The target is an acyl carrier protein from an unclassified Streptomyces, with this sequence: MNSENALEAITQVIRQLSEEQDQPIDHDTRLNEDLGLDSLSQIEVITSVEKLLSLTVPDDQVAKIRTVGDIVTVVLALSR

The starting binder is a nanobody, numbered sequentially along its chain: EVQLVESGGGLVQAGGSLRLSCVASGIISDGNYMAWYRQPPGNERDWVATIWGDITVYADSVKGRFTVSRDNAKNTLYLQMNSLEPEDTATYYCWDIDNDIWGQGTLVTVSS

Computed backbone of the complex, before any changes:
């Protein structure tokens, strides 16, 4: 899995969980401030990514996630 | 209670194709995460692919050769396997991730 494929998968999850999310998404996109996702919705995104990619993100890493790029970084590290 | 049954495995020559089926006794919908795993002889179970709604993701080793699809009317998940290699020899399992239900597997043997 590379960064571009990870970003694409994460973006599709966000759009599937939030039907109204048509805005551009990149690594710098903030989950709360830019996408309006509350804490529960952010956990749903991370959980969906875990299921889709067969990964488990440690709780302490979940707590540090603020941007879409943060999710990409965690996914790439766990894919190794 | 959902049960999963894989079928379509068999012996095929390298370069060949097979289509596996996973039939569910209950309802499979676009909201369910479904996956294919495989267990090569003497090895651990390896992730192959996952499907959720219109999203499909593949392990690097099978990307471009394998395609997952779903027929909700038939409660069936498919794995189309093309350009098969001896390294693809394994028992293939489907997994309903949300319900944590595994099928019993179907054996695929790829001979050179």
């Amino acid at each position: 899995m590379n960064s571009e494929n990870a970003l694409e998968a994460i973006t599709q999850v966000i759009r599937q969980l939030s039907e109204e999310q048509d805005q551009p998404i990149d690594h710098d996109t903030r989950l709360n401030e830019d996408l309006g996702l509350d804490s529960l919705s952010q956990i749903e995104v991370i959980t969906s990514v875990e299921k889709l990619l067969s990964l488990t993100v440690p709780d302490d890493q979940v707590a540090k996630i603020r941007t879409v790029g943060d999710i990409v970084t965690v996914v790439l590290a766990l894919s190794r | 209670e959902v049960q999963l049954v894989e079928s379509g495995g068999g012996l095929v020559q390298a370069g060949g194709s097979l289509r596996l089926s996973c039939v569910a006794s209950g309802i499979i919908s676009d909201g369910n995460y479904m996956a294919w795993y495989r267990q090569p002889p003497g090895n651990e179970r390896d992730w192959v692919a996952t499907i959720w709604g219109d999203i499909t993701v593949y392990a690097d080793s099978v990307k471009g050769r394998f395609t997952v699809s779903r027929d909700n009317a038939k409660n069936t998940l498919y794995l189309q396997m093309n350009s098969l290699e001896p390294e693809d020899t394994a028992t293939y399992y489907c997994w309903d991730i949300d319900n944590d239900i595994w099928g019993q597997g179907t054996l695929v043997t790829v001979s050179s």

Computation, rather than measurement, supplies every structure here and every verdict on whether a mutation strengthens, weakens or preserves binding.

We begin by mutating the binder's threonine 50 to aspartate, and the variant ranks far lower than the starting design. Thr50, in the CDR2 loop, lies against the target's Leu52 and hydrogen-bonds to its backbone. With aspartate, the complex cannot be modelled reliably. A plausible reading is that a negative charge is costly beside a leucine, and that aspartate cannot donate a hydrogen bond as a hydroxyl can.

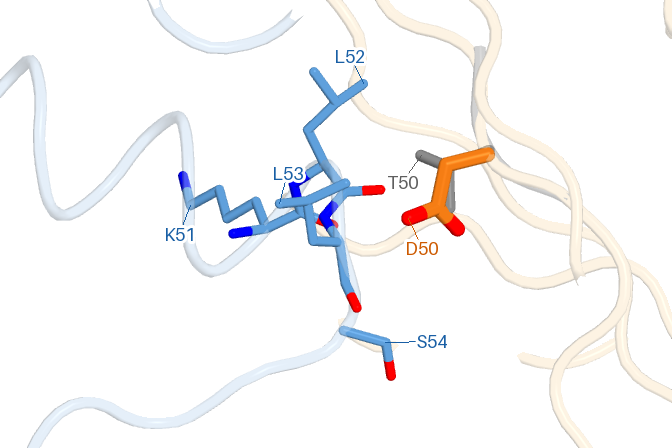
Threonine 50 to aspartate, laid onto the earlier design's pose near the target's Lys51, Leu52, Leu53 and Ser54, with the old side chain gray, the new one orange and target residues blue. These views use one predicted model apiece and draw its polar contacts as dashes; the discussion ignores those that don't recur across predictions.

Round two takes tyrosine 33 to arginine, in CDR1, giving a much poorer predicted binder. The tyrosine rests against the target's Ser48 and Lys51 and hydrogen-bonds to the serine. The arginine variant has no trustworthy docked structure, but we can infer two problems: the aromatic ring is gone, and a positive charge arrives near the target's lysine.

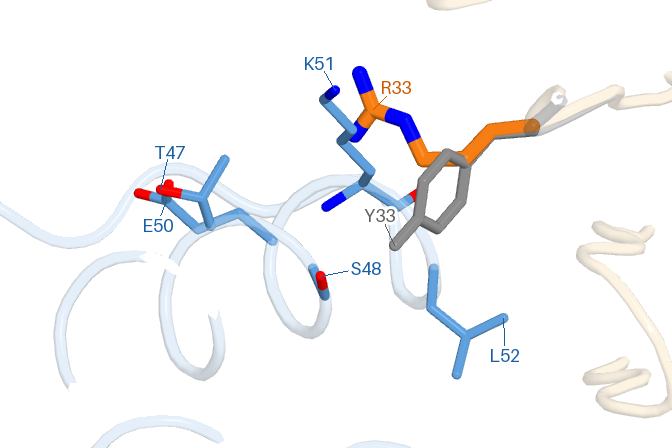
Tyrosine 33 to arginine, laid onto the earlier design's pose near the target's Ser48, Lys51 and Leu52.

Next comes aspartate 98 to tyrosine, in CDR3, and predicted affinity is far lower. The binder's Asp98 forms a salt bridge with the target's Lys51. Neutral tyrosine cannot replace that pairing of charges, which may be why the variant's placement on the target becomes uncertain.

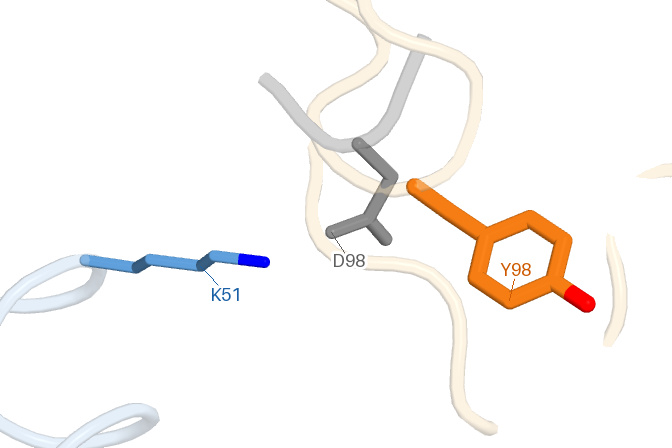
Aspartate 98 to tyrosine, with the target's Lys51.

One position back, isoleucine 97 to leucine ranks about level with the running best. Both side chains lean on the target's Lys51, whose long hydrocarbon stem offers a nonpolar surface. The position of the branch seems to matter little here, and we keep the starting design.

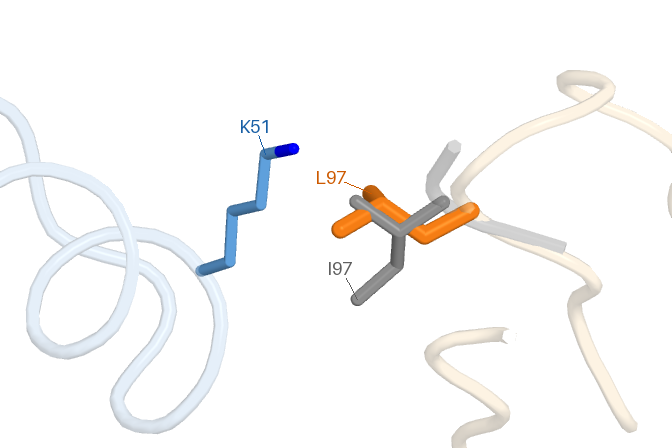
Isoleucine 97 to leucine, with the target's Lys51.

In round five, valine 57 to isoleucine ranks far lower. This CDR2 valine nestles against the target's Leu52 and Leu53, while the isoleucine variant yields no dependable model of the complex. The mutation adds just one carbon and stays hydrophobic, so the likely difficulty is a lack of room.

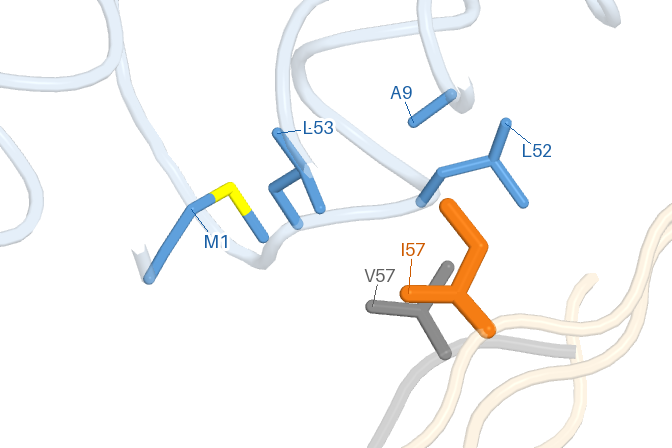
Valine 57 to isoleucine, with the target's Met1, Ala9, Leu52 and Leu53.

Staying in CDR2, we take isoleucine 55 to proline, and the result is a far poorer predicted binder. Ile55 spans the target's Gln12, Val13, Gln16 and Leu52, touching separate helical stretches. With proline, the binding arrangement is unresolved. Proline has less reach and restricts the backbone, so it could both give up that contact surface and distort the loop.

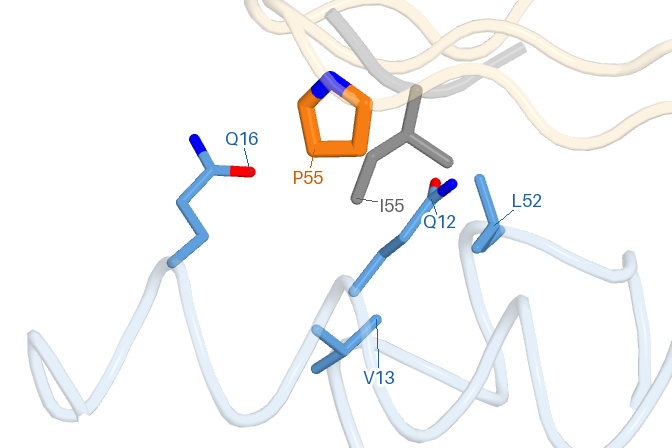
Isoleucine 55 to proline, with the target's Gln12, Val13, Gln16 and Leu52.

Round seven mutates tryptophan 52 to asparagine, and predicted affinity is essentially unchanged. The binder's tryptophan covers the target's Val13, Gln16, Leu17 and Ser48, whereas asparagine makes a hydrogen bond to Gln16. That bond may offset the lost packing, or the large ring may contribute less than its footprint suggests. Tryptophan stays.

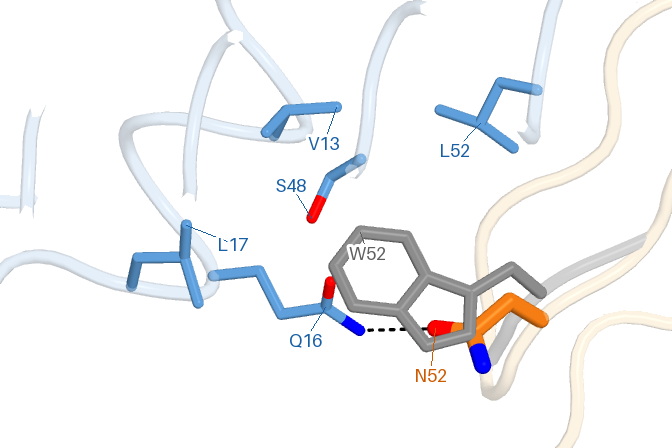
Tryptophan 52 to asparagine, with the target's Val13, Gln16, Leu17, Ser48 and Leu52.

Beside it, glycine 53 to glutamine ranks higher. Glycine, having no side chain, only grazes the target's Gln16, while the new glutamine lies against it. The binder's Trp52 loses touch with the target's Ser48, but the added surface at Gln16 apparently outweighs that. The design with Gln53 becomes the running best.

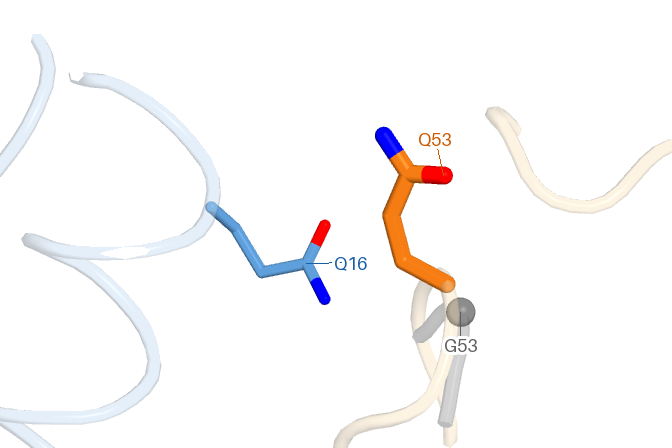
Glycine 53 to glutamine, with the target's Gln16.

On that background we try isoleucine 55 to histidine, and predicted affinity drops steeply. The isoleucine still meets the target's Gln12, Val13, Gln16 and Leu52, but the histidine variant cannot be placed with any assurance. Histidine is flat and fairly polar. Taken with proline, it suggests that this spot depends on the shape and reach of a branched aliphatic side chain.

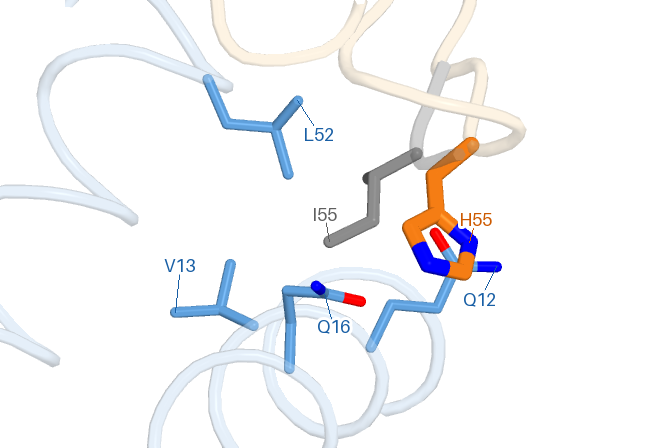
Isoleucine 55 to histidine, with the target's Gln12, Val13, Gln16 and Leu52.

Round ten is tyrosine 33 to phenylalanine, which makes a much better predicted binder. Removing the hydroxyl gives up the hydrogen bond to the target's Ser48, while the ring keeps its contacts with Ser48, Lys51 and Leu52. Elsewhere, the binder's Trp52 shifts from the target's Leu52 to Val13, and the binder's Ile55 leaves Gln16.

These contacts alone do not explain so large a gain. Perhaps the hydroxyl costs more to strip of water than its hydrogen bond repays, or the bare ring settles more comfortably. We carry Phe33 forward alongside Gln53.

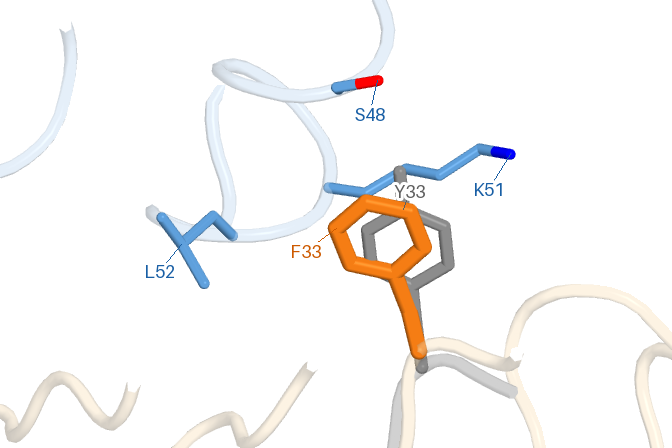
Tyrosine 33 to phenylalanine, with the target's Ser48, Lys51 and Leu52.

We now revisit valine 57 to isoleucine, and it ranks far below the running best. This time the model shows us the contacts: isoleucine keeps the target's Leu52 and reaches Ala9, but loses Leu53. The binder's Gln53 also gains a hydrogen bond to the target's Gln16, and Ile55 touches that residue again. So new contacts need not mean a better design. On both backgrounds, the extra carbon seems to upset a close fit.

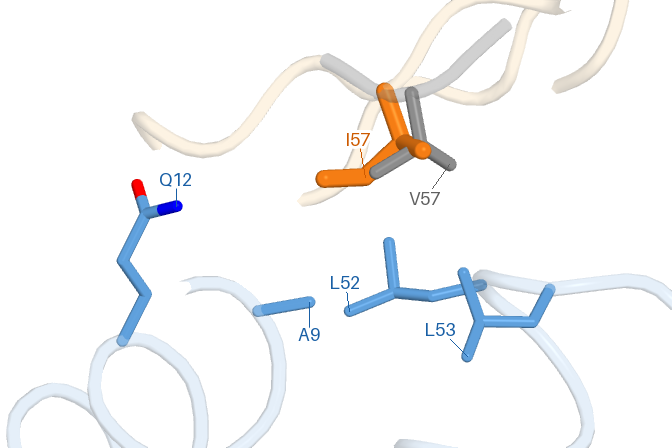
Valine 57 to isoleucine, with the target's Ala9, Gln12, Leu52 and Leu53.

With aspartate 98 to isoleucine, in round twelve, predicted affinity is lower. Isoleucine still touches the target's Lys51, but nonpolar packing replaces the salt bridge. That contact may soften the loss, though it appears to be worth less than an opposite charge.

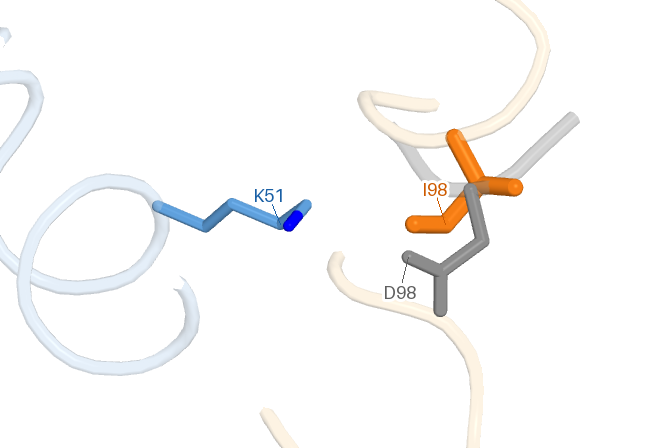
Aspartate 98 to isoleucine, with the target's Lys51.

Threonine 50 to serine then ranks about the same as the running best. Like threonine, serine touches the target's Leu52 and hydrogen-bonds to its backbone. Around that same leucine, the binder's Trp52 gains contact and Ile55 loses it. Set beside the aspartate result, this suggests that the small, neutral hydroxyl matters and the methyl group is optional. We retain threonine.

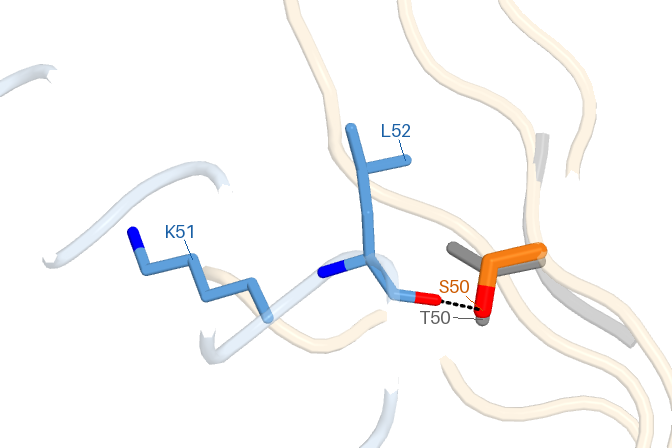
Threonine 50 to serine, with the target's Lys51 and Leu52.

Round fourteen reverses a charge, aspartate 98 to arginine, and the variant is a far poorer predicted binder. The salt bridge to the target's Lys51 disappears, and arginine finds no lasting partner on the target, presumably because like charges repel. Tyrosine, isoleucine and arginine differ widely, yet each ranks lower than aspartate, which points to the negative charge as the important feature.

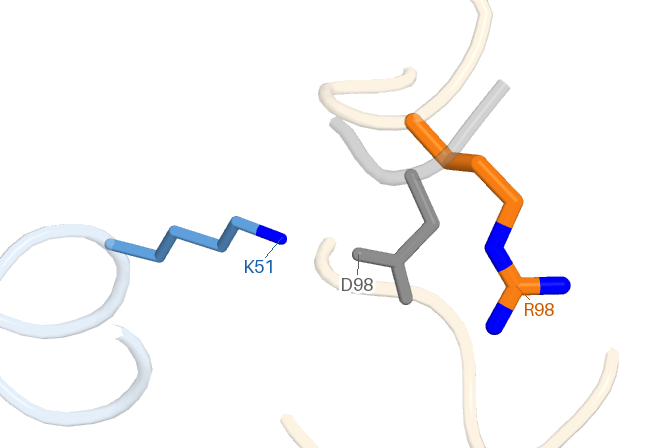
Aspartate 98 to arginine, with the target's Lys51.

Back in CDR2, glutamine 53 to phenylalanine ranks higher. Both residues lie against the target's Gln16, so the partner stays the same. The ring probably offers it a broader, less flexible surface, which would fit the progression from glycine through glutamine to phenylalanine. Phe53 joins Phe33 in the running best.

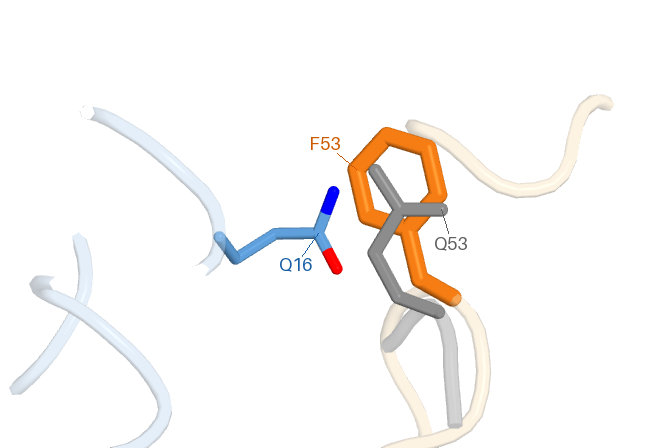
Glutamine 53 to phenylalanine, with the target's Gln16.

In round sixteen we take phenylalanine 33 to threonine, and predicted affinity is much lower. Phenylalanine extends across the target's Ser48, Lys51 and Leu52, while threonine reaches only Lys51. It is probably too short to cover this patch. Arginine has length but also ranks far lower, so an uncharged ring appears to be what suits the site.

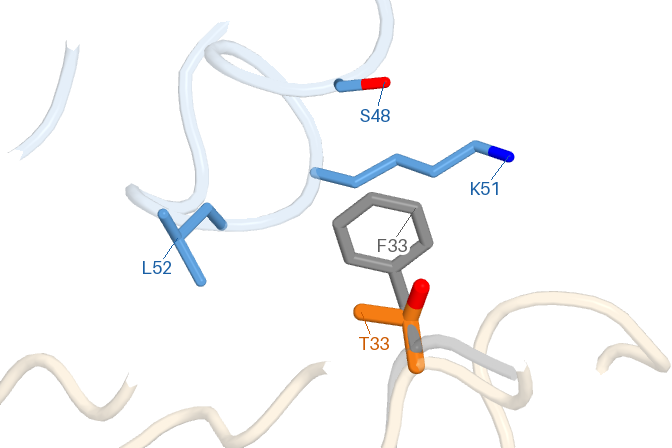
Phenylalanine 33 to threonine, with the target's Ser48, Lys51 and Leu52.

Threonine 56 to lysine, in CDR2, leaves the ranking about where it is. Neither side chain makes persistent contact with the target, although the binder's neighbouring Ile55 and Val57 both do. The position likely faces solvent, where a charge is easily accommodated. The running best keeps its threonine.

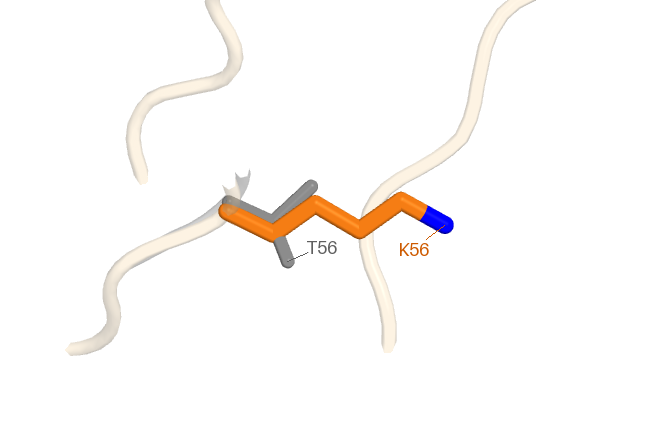
Threonine 56 to lysine, with no target residue close enough to be drawn.

The best design overall therefore differs from the start by tyrosine 33 to phenylalanine and glycine 53 to phenylalanine, the latter by way of glutamine. It ranks far higher than the starting nanobody, and its interface is predicted with confidence. Its sequence is: EVQLVESGGGLVQAGGSLRLSCVASGIISDGNFMAWYRQPPGNERDWVATIWFDITVYADSVKGRFTVSRDNAKNTLYLQMNSLEPEDTATYYCWDIDNDIWGQGTLVTVSS

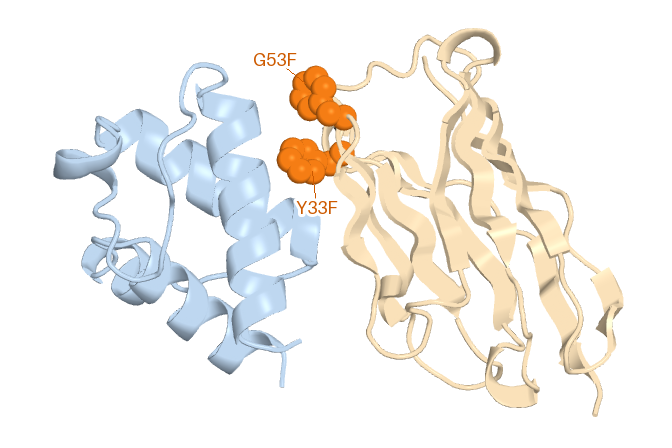
The whole final complex, with the target pale blue, the binder pale orange and the side chains that differ from the start shown as orange spheres.

So what does this target want? Around its helical Ser48, Lys51 and Leu52, the predictions favor an aromatic ring without a hydroxyl at binder position 33, and a small hydroxyl-bearing residue, threonine or serine, at 50 to meet the Leu52 backbone. Opposite the target's Lys51, they favor aspartate at 98, with either isoleucine or leucine at 97.

The binder's CDR2 supplies much of the remaining fit. The predictions favor valine at 57 against the target's Leu52 and Leu53, isoleucine at 55 between Gln12 and Leu52, and a broad side chain at 53 against Gln16, with phenylalanine the best of those tried. Binder position 52 accepts tryptophan or asparagine, and 56 accepts threonine or lysine. In the framework, Tyr37 hydrogen-bonds to the target's Ser54, Trp47 rests against Leu53 and Ser54, and Asp60 hydrogen-bonds to the Met1 backbone, though no mutation tests their importance.

On the binder, the predictions argue against losing the negative charge at 98, introducing one at 50, placing arginine or threonine at 33, putting proline or histidine at 55, and enlarging Val57 even to isoleucine. They favor adding surface opposite the target's Gln16 while preserving the salt bridge to its Lys51 and the close fit around its Leu52.